Refining a nanobody against the G domain of the GTPase Era

The target was the Era-type G domain of GTPase Era from Leifsonia xyli subsp. xyli: RAGFVSFVGRPNVGKSTLTNALVGEKIAITSSKPQTTRRAIRGIMHRREGQLILVDTPGVHRPRTLLGERLNTLVESTLGDVDVIGFCVPADERIGPGDRFINERLDDYPRAKKVAIVTKIDSARKTQVAEQLLAVSALREWEAIVPVSAVNSIQLDTLTTELMRLLPV

The starting binder was a nanobody (VHH): QVQLQESGGGLVQPGGSLRLSCAASGFTFGDDDLSWVRQAPGEGREWVSTIDGEDGKTYYADSVKGRFTIARDNVKNTLYLLMDSLKSDDTAVYYCARYPKRPGPRMYWGQGTQVTVSS

Here is the predicted structure of the unmutated complex.
Amino acid sequence: RAGFVSFVGRPNVGKSTLTNALVGEKIAITSSKPQTTRRAIRGIMHRREGQLILVDTPGVHRPRTLLGERLNTLVESTLGDVDVIGFCVPADERIGPGDRFINERLDDYPRAKKVAIVTKIDSARKTQVAEQLLAVSALREWEAIVPVSAVNSIQLDTLTTELMRLLPV
Amino acid sequence: QVQLQESGGGLVQPGGSLRLSCAASGFTFGDDDLSWVRQAPGEGREWVSTIDGEDGKTYYADSVKGRFTIARDNVKNTLYLLMDSLKSDDTAVYYCARYPKRPGPRMYWGQGTQVTVSS
């Protein structure tokens, strides 16, 4: 299995912390190509089942580069749509208008599978996590809902397994 | 196939008691957190109670604290909600829910059991 995953959510919901906790090795892309390529790949997770590639955004407009047209075609098809979008909301904050707007924007990516990730469960009471899981489940039908803590490494293996299961063979 | 089946609902007078049951088939509860959720007519779902799958600690919404008790029986693979001092505001369909804690499953709900508190 190999595929592309992007995390989305309001600022400060723990996306970067989650990404860093999942990725063992940072991939720096340095290129004379358009700036979209520079921000595409955040890291790669290797498993026996395959590879999971984390990208910054769930989709980008294809870059119009004059050089390396064959390579850009491959890169564009890889970066045009991700296979899975992880929608992140923190356990210790109520779902608000910003979260709802981002959830509505997920309809812009109809082919991507959607997973909900409830972050920062280490900062929340058990009752808050239970209420947030219910609230998140009411936003849309998700392929999975996974509560995690990046700081305390709670359920990160669970999240990786769920994301891998959803990737194309 | 994973299934949850609630039972034990019914019509009861204010101040009365009921015991709800939720039987699981196709899986065992294991270490999963198990919850009761309810939905009153014309309203969204409301979280009621959770029992932690690892340490067995119980948690309740403020609206039911002191009146409801959640319990699980791992031998019978059954979750219970013991409801005392029932009020008309407790009228709802009650659902048993398995919260995601393990790889694979998402949140699951059963079909629900109706509780009606009316004189």

Residues are numbered sequentially along each chain, not by an antibody scheme. The site combined a helical surface of the target, carrying K126, T127, A130, E131, L133 and L134, with a strand around I145. Binder framework residues V37, R45 and W109 gathered around target L134, CDR3 spanned the helix and the strand, and binder D33 and D52 formed salt bridges with target K126. All structures were computed and all effects on binding were predicted from them, not measured.

Round 1 made the replacement Y59F in CDR2, where the tyrosine lay against target K126 and T127. Predicted affinity decreased, and the starting design remained the running best. The variant could not be placed reliably on the target. Phenylalanine lacks only the hydroxyl, so that group may have suited these polar neighbours, although no hydrogen bond to them was evident.

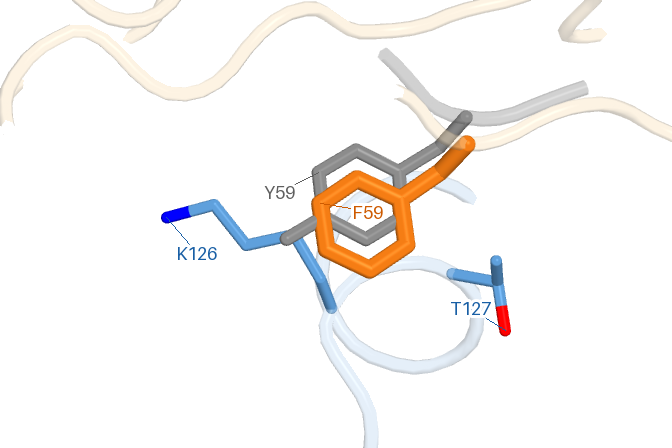
Y59F beside target K126 and T127, with the old side chain in gray, the new one in orange and target residues in blue. Each close-up shows one of several predicted models, with close polar atoms joined by dashes; the discussion ignores those that don't recur across predictions.

Round 2 tried K101R in CDR3, at a lysine close to the like charge of target K126. This lowered predicted affinity and was discarded. No dependable pose emerged. Arginine kept the positive charge and presumably any repulsion, though that alone did not explain why it fared worse than lysine.

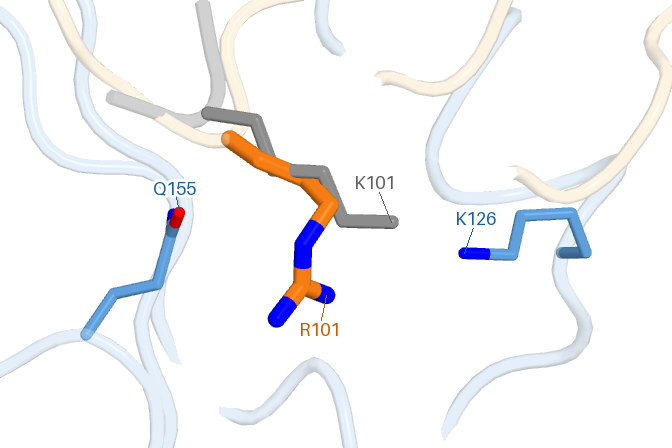
K101R with target K126 and Q155.

Round 3 introduced G104P at a CDR3 glycine that grazed target E162. Predicted affinity increased, and the variant became the running best. The proline made only light contact with target E143, E162 and R165, but the binder shifted. Its Y99 and the backbone of its P105 gained hydrogen bonds to the backbone of target I145, its W47 exchanged target A130 for L134, and its D33 and R45 lost their contacts with target K126 and L134, respectively. Proline restricts the backbone, so it probably held the loop in a shape suited to pairing with the strand.

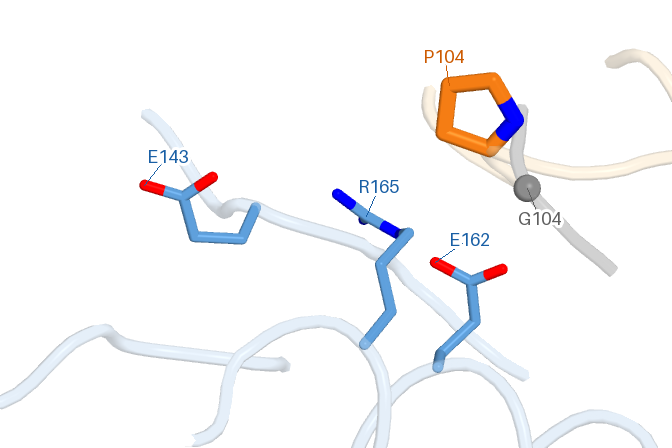
G104P with target E143, E162 and R165.

Round 4 applied K101R to this new design, in which the lysine had no consistent partner on the target. Predicted affinity was essentially unchanged, and the replacement was not kept. The arginine found no partner either. Elsewhere, binder D55 gained a salt bridge with target K126 and binder R106 a hydrogen bond to the backbone of target W142, while binder W47 left target E131.

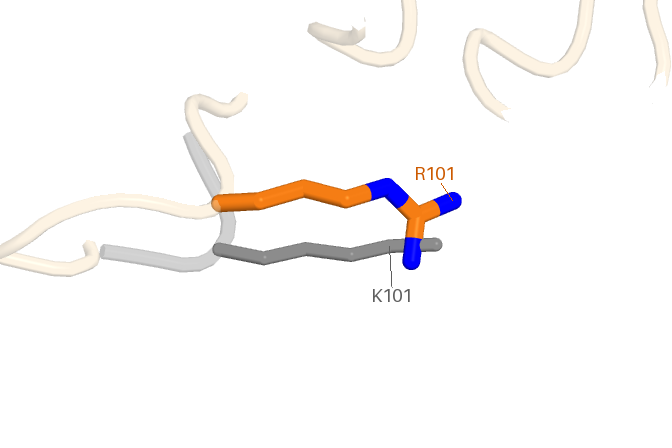
K101R, with no target residue near enough to draw.

In round 5, P103K replaced a CDR3 proline that brushed target E162. There was little change in predicted affinity, so the running best stood. The lysine formed no lasting contact, despite the nearby acid. Binder W47 and Y59 gained packing against target A130 and K126, respectively, while binder Y99 left target L133 and binder R106 lost a salt bridge with target E141. These changes may have offset one another.

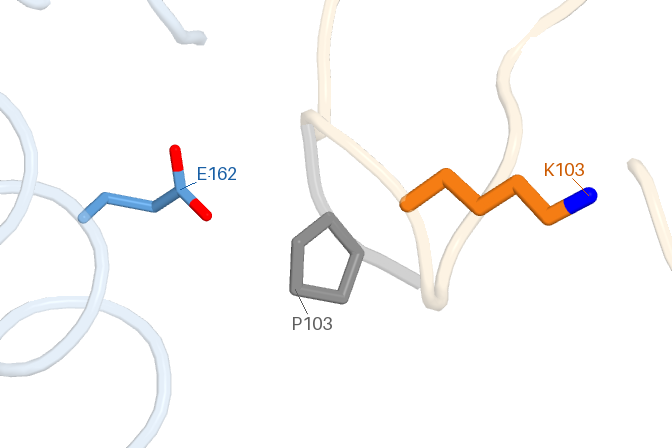
P103K with target E162.

Round 6 tested M107E at a CDR3 methionine nestled against target L133, L134 and S137. Predicted affinity decreased sharply, and methionine was retained. The variant had no reliable pose. The likely cause was the cost of putting a charged carboxylate, which prefers water, against two leucines that had accommodated a flexible, nonpolar side chain.

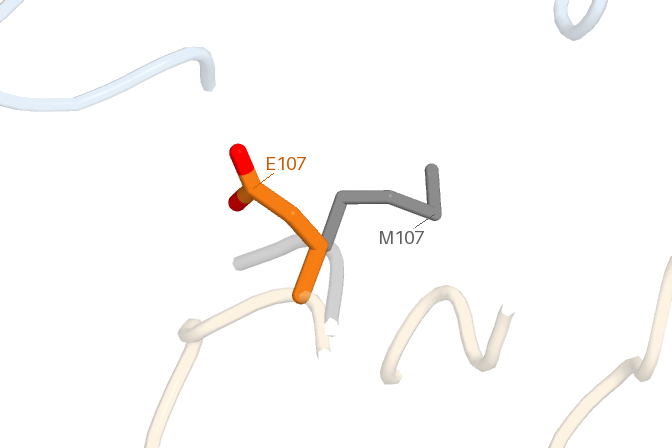
M107E, with the old binder overlaid on the new pose and no target residue near enough to draw.

Round 7 turned to CDR2 with T50I, at a threonine that only just reached target A130. An increase in predicted affinity made this the running best, now carrying T50I+G104P. The isoleucine packed against A130, plausibly because a larger, nonpolar side chain could better cover the small alanine. Binder W47 also gained a hydrogen bond to target E131 while leaving L134, and binder D55 formed a salt bridge with target K126.

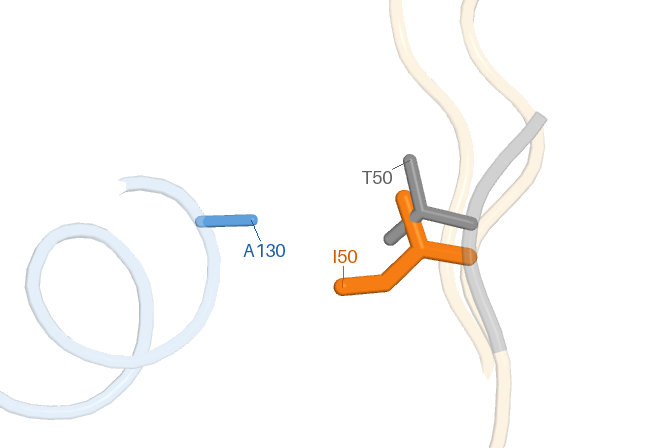
T50I with target A130.

Round 8 made the replacement P104G, restoring glycine where the proline lightly touched target E143, E162 and R165. A large decrease in predicted affinity followed, and the proline stayed. No trustworthy pose was obtained. So large an effect from a residue with so little contact supported the idea that it worked through the shape of the loop.

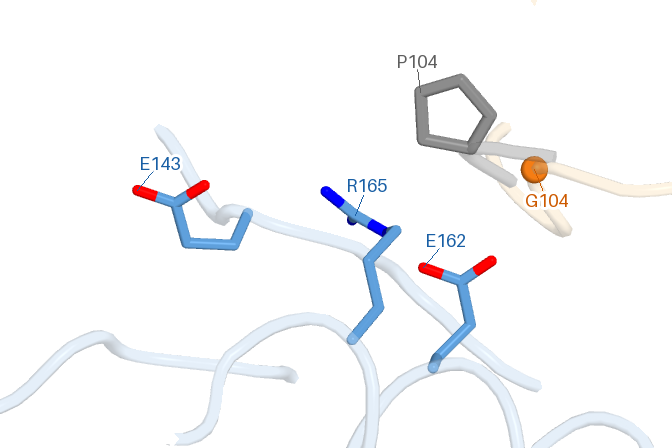
P104G with target E143, E162 and R165.

Round 9 examined D52Q, which neutralized a CDR2 aspartate paired with target K126. Predicted affinity held about level, and the running best was unchanged. The glutamine only skimmed K126, and binder D55 lost its salt bridge to that lysine too. Meanwhile, binder I50 gained packing against target L134, and binder R106 against target E143 and A144. Either this packing compensated, or the salt bridges had contributed little.

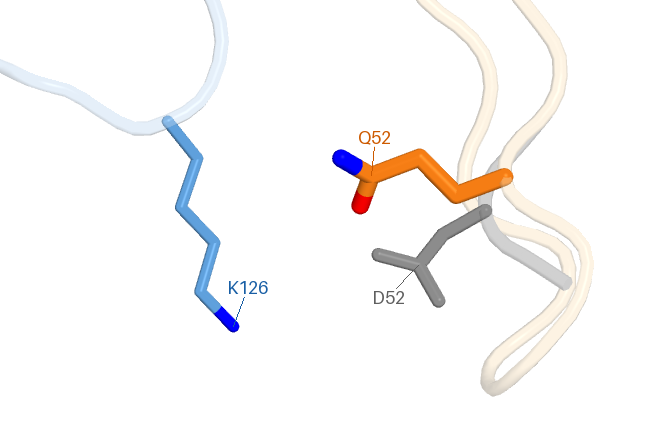
D52Q with target K126.

In round 10, P104H put histidine in place of the proline bordering target E143, E162 and R165. Predicted affinity went down, and the variant was set aside. The histidine made no persistent contact, and the pose moved. Binder S35 left target L134, binder W47 traded target E131 for T127 and L134, and binder D33 regained its salt bridge with target K126. Like glycine, histidine lacks proline's backbone constraint, which may explain why neither matched it.

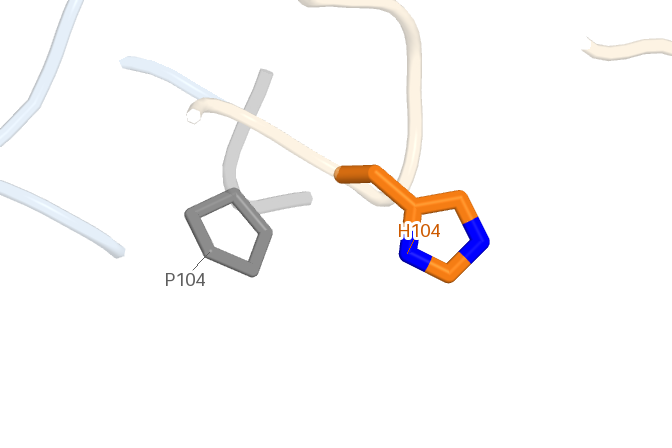
P104H, with the old binder laid over the new pose and no target residue within drawing range.

Round 11 tried M107E in the design containing I50, where the methionine still rested on target L133, L134 and S137. Once more predicted affinity fell steeply, and the replacement was rejected. The pose was again uncertain, suggesting that the added packing in CDR2 could not make up for a charge on this hydrophobic patch.

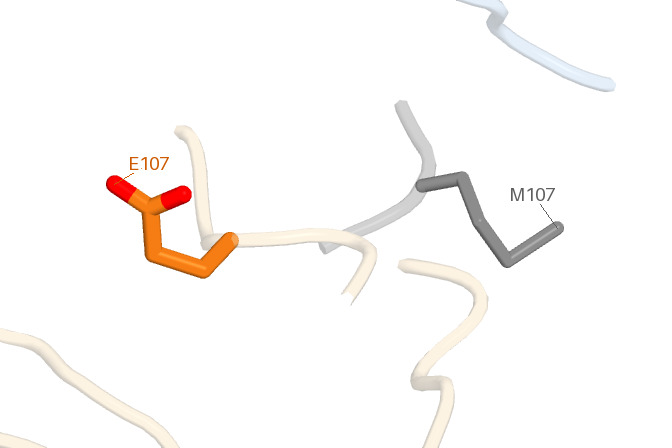
M107E, with the old binder superimposed on the new pose and no target residue close enough to show.

Round 12 placed A97Q at the base of CDR3, where the alanine made marginal contact with target L134. Predicted affinity stayed much the same, and alanine was kept. The longer glutamine did not engage the target steadily. Binder D33 took over from D55 at target K126, binder S35 left target L134, and binder W47 gained target T127 and L134 but lost its hydrogen bond to E131. The interface appeared to rearrange without net benefit.

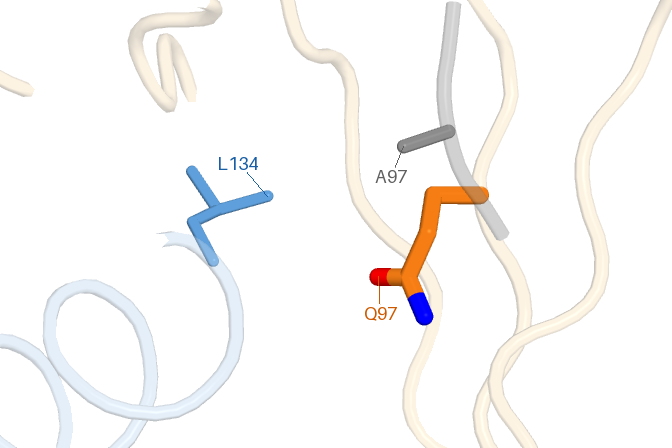
A97Q with target L134.

Round 13 brought K101R into the T50I+G104P design, where the lysine lacked any stable target contact. This time predicted affinity increased, and the replacement joined the running best. The arginine also lacked a stable contact, and no others changed, so the contacts did not explain the gain. Given its earlier outcomes, the effect may have depended on the surrounding sequence.

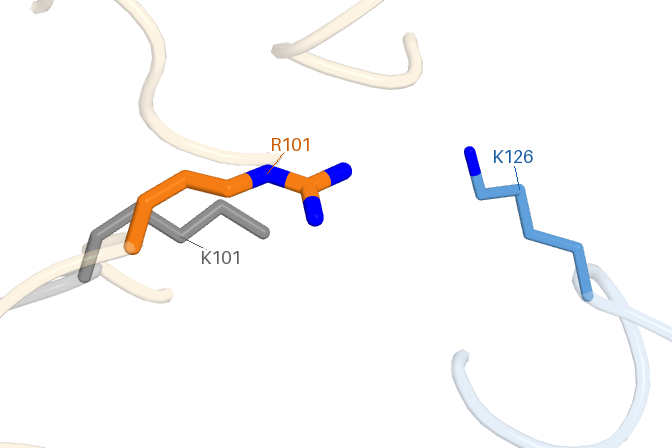
K101R with target K126.

Round 14 altered the adjacent CDR3 residue with P100R. This proline had initially lain against target I145 and P147, but no longer touched the target consistently. Predicted affinity rose, and the variant became the running best. The arginine had no regular partner either. A change in loop flexibility or overall charge was possible, but the contacts offered no explanation.

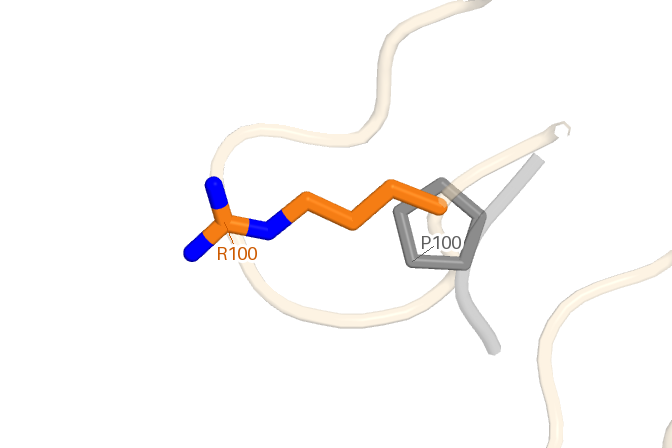
P100R, with no target residue near enough to draw.

The best design overall carried T50I+P100R+K101R+G104P, with a confidently modelled interface and a large increase in predicted affinity over the start: QVQLQESGGGLVQPGGSLRLSCAASGFTFGDDDLSWVRQAPGEGREWVSIIDGEDGKTYYADSVKGRFTIARDNVKNTLYLLMDSLKSDDTAVYYCARYRRRPPPRMYWGQGTQVTVSS

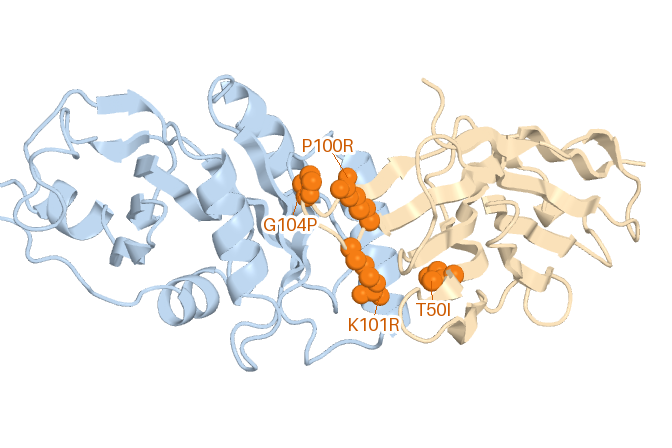
The final complex, with the target in pale blue, the binder in pale orange and the side chains that differ from the start as orange spheres.

The predictions favored, first, nonpolar cover for the target helix. Binder M107 lay against target L133, L134 and S137, binder S35, V37 and W109 helped surround L134, and isoleucine at binder position 50 covered target A130. The binder's aromatic W47, Y59 and Y99 met target E131, T127 and L133, respectively. Second, they favored proline at binder position 104, in a loop whose Y99 and P105 hydrogen-bonded to the backbone of target I145 and whose R106 paired with target E143.

Binder D52 and D55 supplied acidic partners for target K126, although those salt bridges could be lost at little predicted cost. Arginines at binder positions 100 and 101 were favored in the final context, without an evident role at the interface. The changes to avoid, according to the predictions, were glutamate at binder position 107, glycine or histidine at 104, and removal of the hydroxyl from Y59.